# Mutational analysis of a minibinder against UreE

The starting design is a 92-residue minibinder that lays three β-strands against urease accessory protein UreE from Vibrio parahaemolyticus.

Target sequence: MIRFTQVINSEGRDNFTDRENCLIVCLTMDERTKSRLKVCLNNGDEAGLFLPRGTVLKEGDLLQAETGEIALVEAAEEVVSTAFTDDLLLLAKACYHLGNRHVPLQVELGWCRYLHDHVLDDMVKGLGLGVRVERAKYQPEPGAYGGSISGASHGHHHH

Starting design: GPKNFLIIQIKEIGEGKFRISLAIQVSKGDVEENRRLLEQAYDTLKKFYDKNKDKLSEEDKKKIEKVLSGLEEKLKNADESAFMVANLYDEV

Computed backbone of the complex, before any changes:
Amino acid sequence: MIRFTQVINSEGRDNFTDRENCLIVCLTMDERTKSRLKVCLNNGDEAGLFLPRGTVLKEGDLLQAETGEIALVEAAEEVVSTAFTDDLLLLAKACYHLGNRHVPLQVELGWCRYLHDHVLDDMVKGLGLGVRVERAKYQPEPGAYGGSISGASHGHHHH
Amino acid sequence: GPKNFLIIQIKEIGEGKFRISLAIQVSKGDVEENRRLLEQAYDTLKKFYDKNKDKLSEEDKKKIEKVLSGLEEKLKNADESAFMVANLYDEV
């Protein structure tokens, strides 16, 4: 079983010429937050993640094994709600309210995305946005509440 | 933030069996650095291939030649961004 122990942060753009020889690990958002995880590679082999604590993987990152193998991280498709509107201010308001509820949120031009939750969907529809439930990649903004990578929460020194 | 890198590792894992791992990222516009990294990847893999082709299976030779050809194509366009990841190993 391959043991991935290192992360090389990259954007992993889809312009490489030999995907047939590329090891790929497809991970949900929750799985990308795990430092220890058993995973399945695109070739059918099992592998283990043994990463430094606090590591958060993103699409395009590379994993390097103790034995030298390199794998590309891809975001798995998950059941998500995509909220959309042509009204830029309304979208900003929706993102504010979702963020205030500590919802990990992907924010894009004209839409935002969160893990499907019918209570959140009803709130967002009530604001006036359209909501589509679908399977799609989910790549929320880093540094959301409950998982900030900056460590900016107040300690004794800050208050 | 992402930056240019080259990782190339070649390990002998048994009699006549090898593991080759390659990852390269180059950014648009830095022609001299892009050329240097792509040439380094190509030269490293080509030297290994030339030295060991009598030991390699036909399947492994084909895989290595495909990666070499990919690197040559990227060298023709060294002013462009490029990203390539390959693992070439004997599974048996």
């Amino acid at each position: 079983m391959i043991r991935f122990t290192q992360v090389i942060n990259s954007e992993g753009r889809d312009n490489f010429t030999d995907r047939e020889n590329c090891l790929i690990v497809c991970l949900t958002m929750d799985e990308r937050t795990k430092s220890r995880l058993k995973v399945c590679l695109n070739n059918g082999d099992e592998a283990g993640l043994f990463l430094p604590r606090g590591t958060v993987l993103k699409e395009g990152d590379l994993l390097q094994a103790e034995t030298g193998e390199i794998a590309l991280v891809e975001a798995a498709e998950e059941v998500v709600s995509t909220a959309f509107t042509d009204d830029l201010l309304l979208l900003a308001k929706a993102c504010y309210h979702l963020g205030n509820r500590h919802v990990p949120l992907q924010v894009e031009l004209g839409w935002c995305r969160y893990l499907h939750d019918h209570v959140l969907d009803d709130m967002v529809k009530g604001l006036g946005l359209g909501v589509r439930v679908e399977r799609a990649k989910y790549q929320p903004e880093p540094g959301a509440y409950g998982g900030s990578i900056s460590g900016a929460s107040h300690g004794h020194h800050h208050h | 933030g992402p930056k240019n890198f080259l990782i190339i590792q070649i390990k002998e894992i048994g009699e006549g069996k090898f593991r080759i791992s390659l990852a390269i990222q180059v950014s648009k516009g830095d022609v001299e650095e892009n050329r240097r990294l792509l040439e380094q990847a190509y030269d490293t893999l080509k030297k290994f291939y030339d030295k060991n082709k009598d030991k390699l299976s036909e399947e492994d030779k084909k895989k290595i030649e495909k990666v070499l050809s990919g690197l040559e194509e990227k060298l023709k366009n060294a002013d462009e961004s490029a990203f390539m990841v390959a693992n070439l190993y004997d599974e048996v």

Binder Phe5, Ile7, Ala23, Phe83 and Val85 cover a hydrophobic patch formed by target Ile8, Cys22, Leu62, Ile70 and Leu72. Binder Phe83 and Asn87 make backbone hydrogen bonds to a target loop, while binder Arg19 and Lys66 form salt bridges with target Glu69 and Asp18, respectively. All structures and outcomes here come from computational prediction, not from an assay.

Each step mutates the incumbent, the best design so far.

## 1. Pro2Lys and Lys66Tyr

Predicted affinity is essentially unchanged, and the starting design stays. Binder Pro2 touched target Glu11, and tyrosine cannot replace the Lys66 salt bridge to target Asp18. The mutant's placement is too uncertain to assign new contacts.

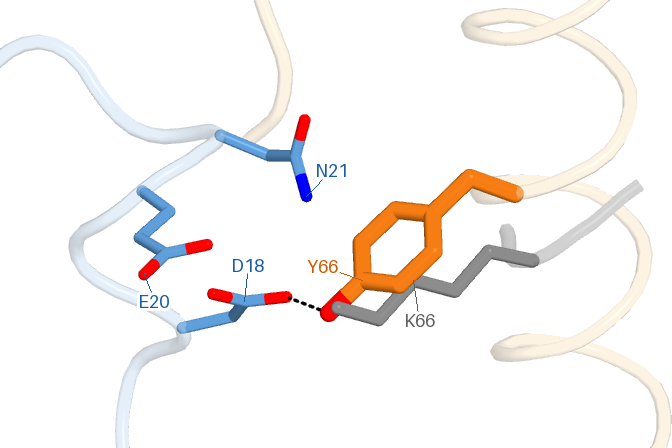
Lys66Tyr, with the old side chain gray, the new one orange, and target Asp18, Glu20 and Asn21 blue. Here and below, any dashes link polar atoms that lie close in one sampled model; the text goes by what most predictions agree on, which may be fewer bonds.

## 2. Gln9Asn and Asn87Phe

This pair scores level with the incumbent and is dropped. The shorter Asn9 exchanges a hydrogen bond to target Gln64 for contact with Gly68. Phe87 keeps the backbone bond to target Asn21 and adds contact with Cys22, but loses the hydrogen bond to Ile70. Added packing may offset the lost bonds.

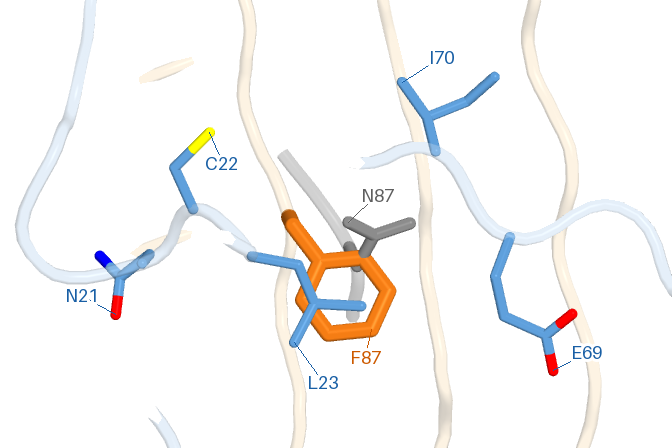
Asn87Phe among target Asn21, Cys22, Leu23 and Ile70.

## 3. Phe83Leu and Tyr89Ser

Predicted affinity holds steady, so neither mutation is kept. Leu83 still reaches target Leu62 and bonds to the loop backbone, but leaves target Gly12 and Leu72. Ser89 gives up the hydrogen bond to target Asn43. Neither aromatic ring appears essential here.

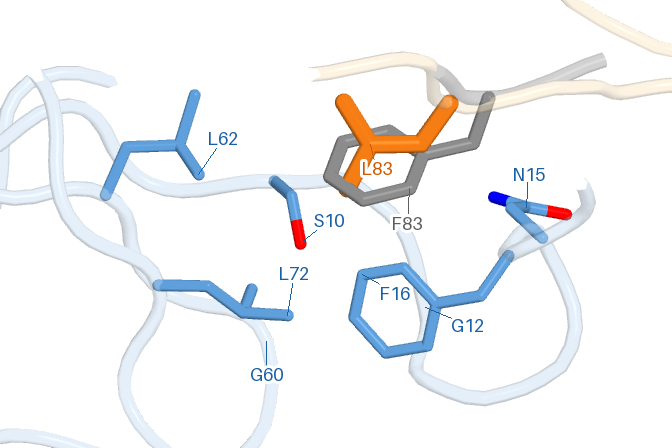
Phe83Leu with target Gly12, Asn15, Phe16, Leu62 and Leu72.

## 4. Arg19Thr and Ala23Val

The mutant is predicted to bind more weakly and is rejected. Threonine cannot form the salt bridge to target Glu69, and valine may crowd target Ile70 where alanine fitted. Without a reliable model of the complex, the cause remains open.

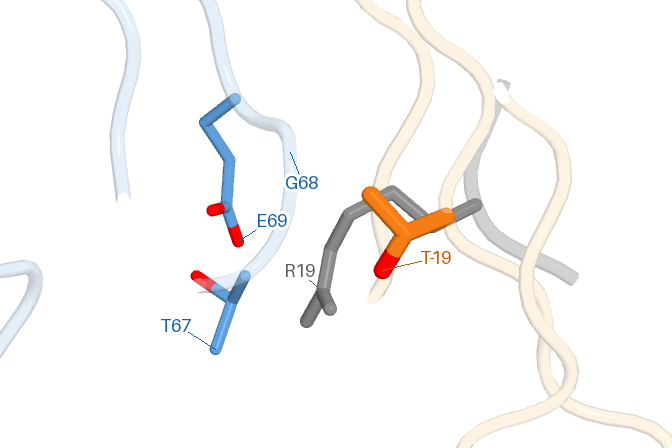
Arg19Thr beside target Thr67, Gly68 and Glu69.

## 5. Arg19Gln

There is no clear predicted change, and the incumbent stands. The new contacts are uncertain, but neutral glutamine cannot keep the salt bridge to target Glu69, which suggests that the bridge is dispensable.

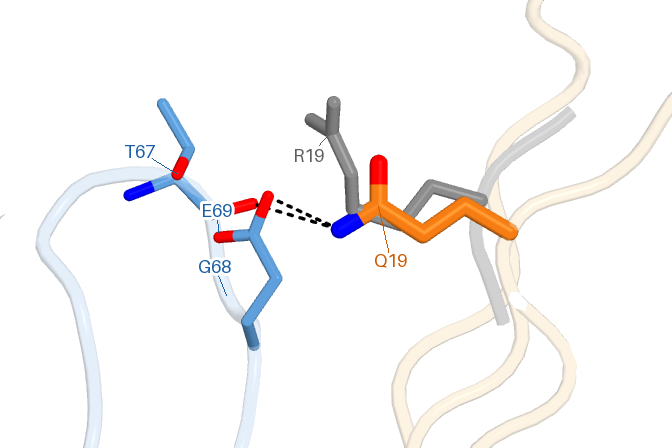
Arg19Gln near target Thr67, Gly68 and Glu69.

## 6. Phe83Lys and Val85Phe

The variant scores about the same and is set aside. It puts a charge where Phe83 met target Leu62 and Leu72, and extra bulk where Val85 met target Cys22 and Ile70. No dependable arrangement emerges to explain this tolerance.

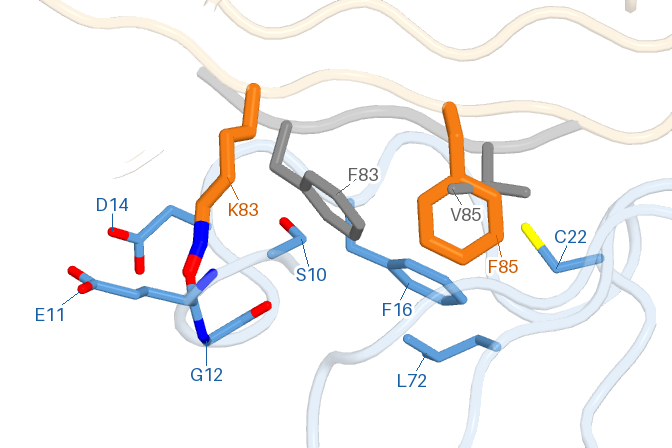
Phe83Lys and Val85Phe with target Gly12, Phe16, Cys22 and Leu72.

## 7. Ala86Phe

Predicted affinity rises slightly, and Phe86 is carried forward. Alanine on the third strand only grazed target Asn21, whereas the ring rests against it, probably burying more of the loop. The salt bridge from binder Arg19 disappears, and binder Lys74 gains contact with target Phe16.

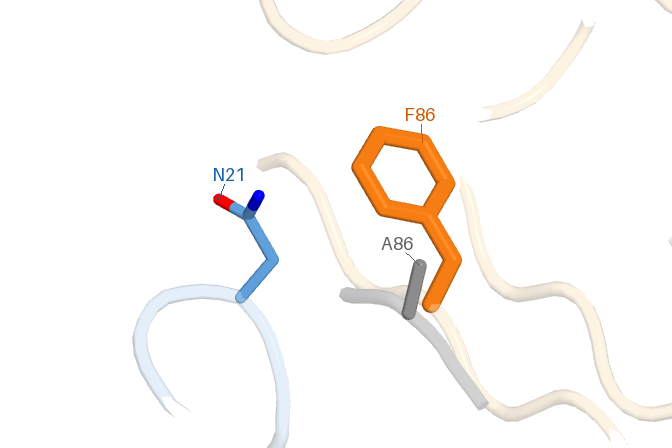
Ala86Phe next to target Asn21.

## 8. Ser21Asn and Ser81Pro

These mutations leave predicted affinity flat and are not adopted. Binder Asn21 lies against target Gly68 and Ile70 but lacks serine's hydrogen bond to the Gly68 backbone. Pro81, in a binder loop, gains a backbone bond to target Asn15, perhaps an even trade.

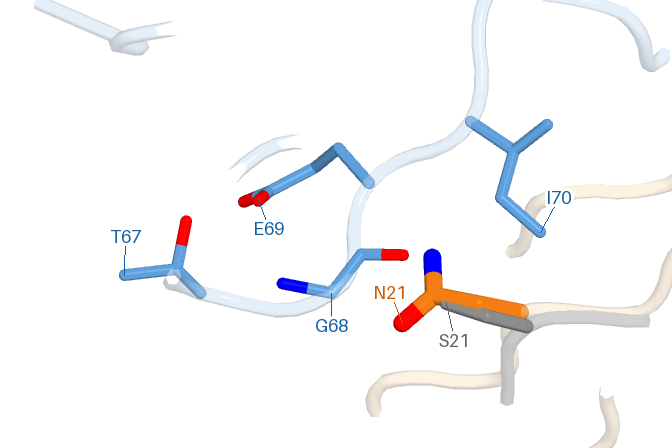
Ser21Asn alongside target Thr67, Gly68, Glu69 and Ile70.

## 9. Lys74Phe

Predicted binding is little altered, so lysine stays. On the binder's second helix, Lys74 leaned on target Phe16, but phenylalanine finds no stable partner. Elsewhere, new polar contacts may balance the separation of binder Phe83 from target Leu62 and Leu72.

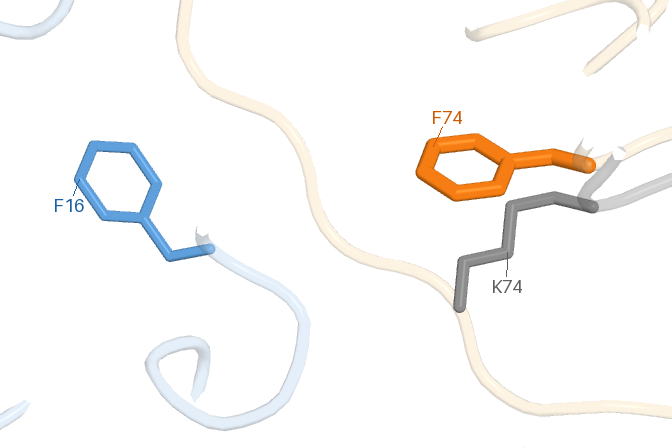
Lys74Phe and target Phe16.

## 10. Arg19Gln

A slight predicted gain makes this the incumbent. With Phe86 present, Arg19 only brushed target Thr67 and Glu69. Gln19 hydrogen-bonds to the target Thr67 backbone, as binder Lys11 now does too. The same mutation was neutral in step 5, possibly because arginine then had a salt bridge to lose.

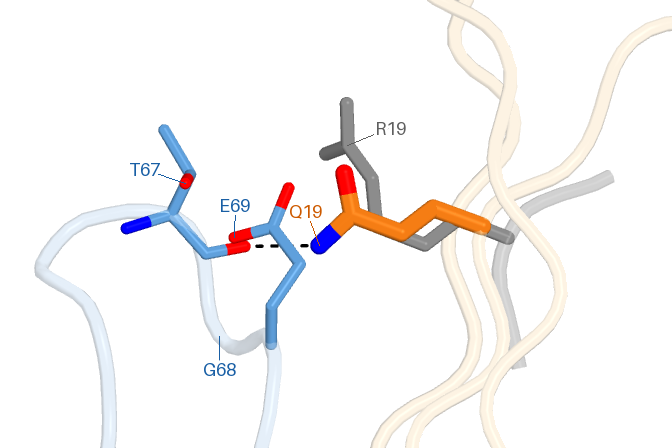
Arg19Gln with target Thr67, Gly68 and Glu69.

## 11. Lys74Tyr and Ser81Pro

The pair scores on a par with the incumbent, which remains. Tyr74 takes over lysine's contact with target Phe16, and binder position 81 has no lasting contact before or after.

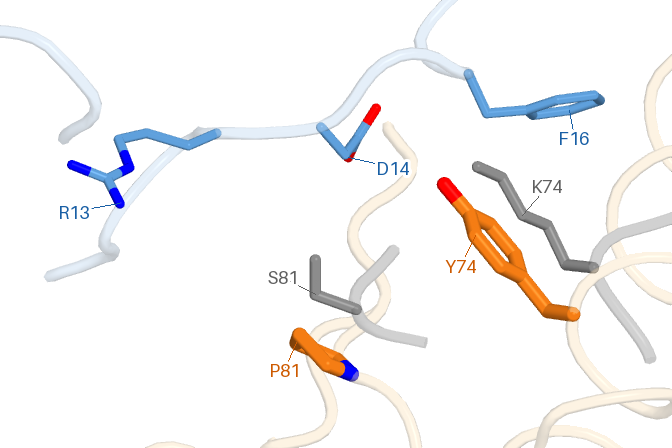
Lys74Tyr and Ser81Pro near target Arg13, Asp14 and Phe16.

## 12. Gln19Lys, Ser21Thr, Gln25Val and Lys74Gln

Predicted affinity falls sharply, and the set is discarded. Binder Gln19, Ser21 and Gln25, all on the second strand, hydrogen-bonded to the target backbone at Thr67, Gly68 and Glu11, while Lys74 touched target Phe16. Disturbing that row of bonds is a plausible cause, but the mutant cannot be placed reliably and no single mutation can be blamed.

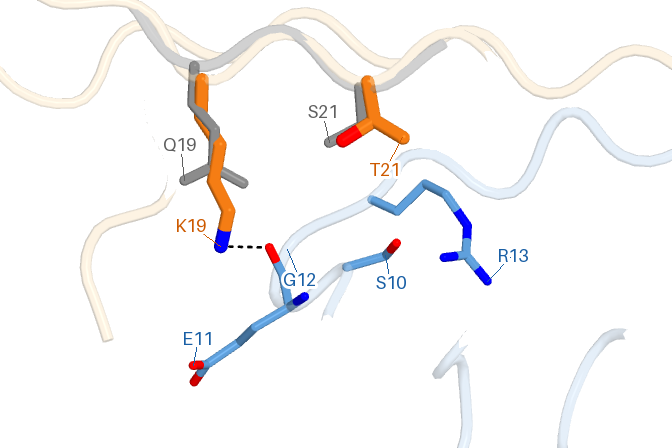
Gln19Lys and Ser21Thr, with the old binder overlaid on the new pose, near target Ser10 through Arg13.

## 13. Phe5Ser and Asn87Phe

The result is a large predicted loss, and the incumbent stands. Serine removes the ring that covered target Ser10 and Leu62, and Phe87 cannot make asparagine's side-chain bond to the target Ile70 backbone. Because Asn87Phe was tolerated in step 2, losing Phe5 is the likelier cause, although the background differs and the new geometry is uncertain.

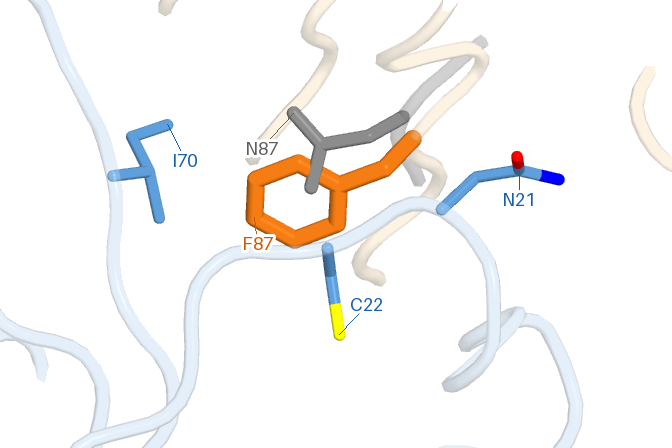
Asn87Phe, with the old binder superposed on the new pose, beside target Asn21, Cys22 and Ile70.

## 14. Gln40Lys

Predicted affinity hardly moves, and glutamine is retained. Neither side chain engages the target from this site on the binder's first helix.

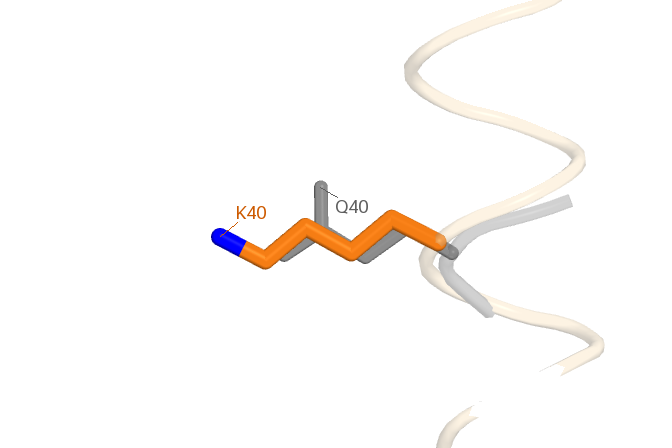
Gln40Lys, with no target residue near enough to draw.

## 15. Ser21Asn and Ser81Pro

The pair scores slightly above the incumbent and is adopted. Pro81 again bonds to target Asn15. Unlike in step 8, binder Asn21 keeps the hydrogen bond to target Gly68 while adding packing there. The neighboring binder Gln19 may permit this, though neither mutation's share is isolated.

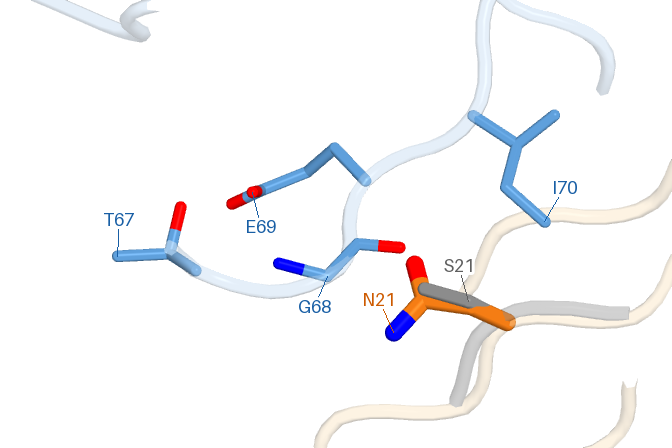
Ser21Asn beside target Thr67, Gly68, Glu69 and Ile70.

## 16. Lys3Gly and Lys74Tyr

Predicted affinity increases, and both mutations are kept. The contacts do not explain why: binder position 3 has no persistent partner either way, and position 74 merely shifts from skimming target Asn15 to skimming Phe16 and Thr17.

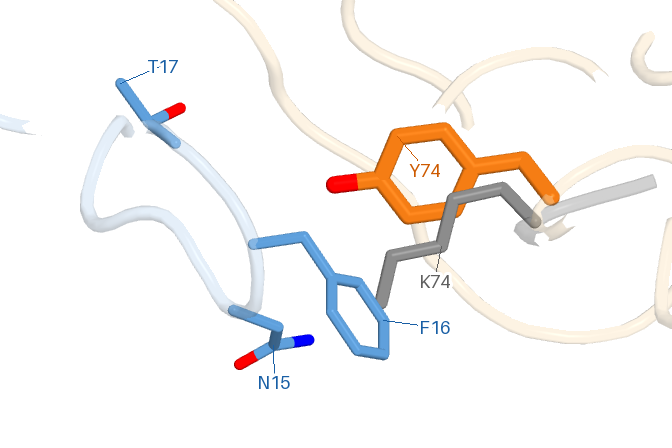
Lys74Tyr with target Asn15, Phe16 and Thr17.

## 17. Ile24Leu, Asp30Glu, Glu80Lys and Asp90Val

This variant is predicted to bind far more tightly and becomes the incumbent. None of these positions holds a target contact before or after. Elsewhere, binder Gln19 and Leu88 gain contact with target Glu69 and Asn21, while Phe83 loses target Leu62, shifts that hardly explain the size of the gain. Reduced negative charge may suit the acidic target, and valine may stabilize the third strand, but neither idea is tested separately.

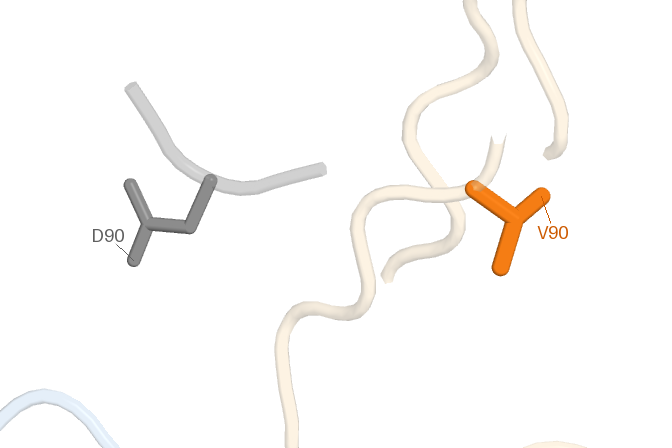
Asp90Val, with the old binder overlaid on the new pose and no target residue near enough to draw.

## The resulting design

The step 17 variant is the best overall, scoring far above the start with a confidently predicted interface.

Final design: GPGNFLIIQIKEIGEGKFQINLALQVSKGEVEENRRLLEQAYDTLKKFYDKNKDKLSEEDKKKIEKVLSGLEEYLKNADKPAFMVFNLYVEV

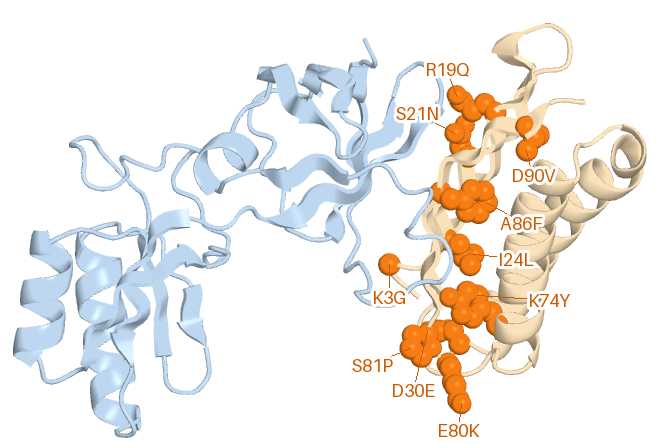
The final complex, with the target pale blue, the binder pale orange and side chains that differ from the start as orange spheres.

## What UreE wants from a binder

The predictions favor a β-sheet face with a nonpolar center. Binder Phe5, Ile7, Ala23 and Val85 cover target Ile8, Cys22, Leu62 and Ile70. Large hydrophobic side chains at binder positions 83, 86 and 88 meet the target loop from Gly12 to Asn21. Position 83 tolerated substitution, and phenylalanine at 86 gave a slight predicted gain alone.

At the rim, the models favor neutral amides that can hydrogen-bond to the target backbone: binder Gln19 to Thr67, Gln25 to Glu11 and Asn87 to Ile70. Binder Asn21 fits against target Gly68, and the starting salt bridges appear dispensable.

The predictions argue against shrinking binder Phe5, replacing the second strand's polar residues together, or combining Thr19 with Val23, although each warning rests on combined mutations. The largest predicted gains came from sets of positions with little or no target contact, so these also merit variation, as do neutral mutations retried after their surroundings change.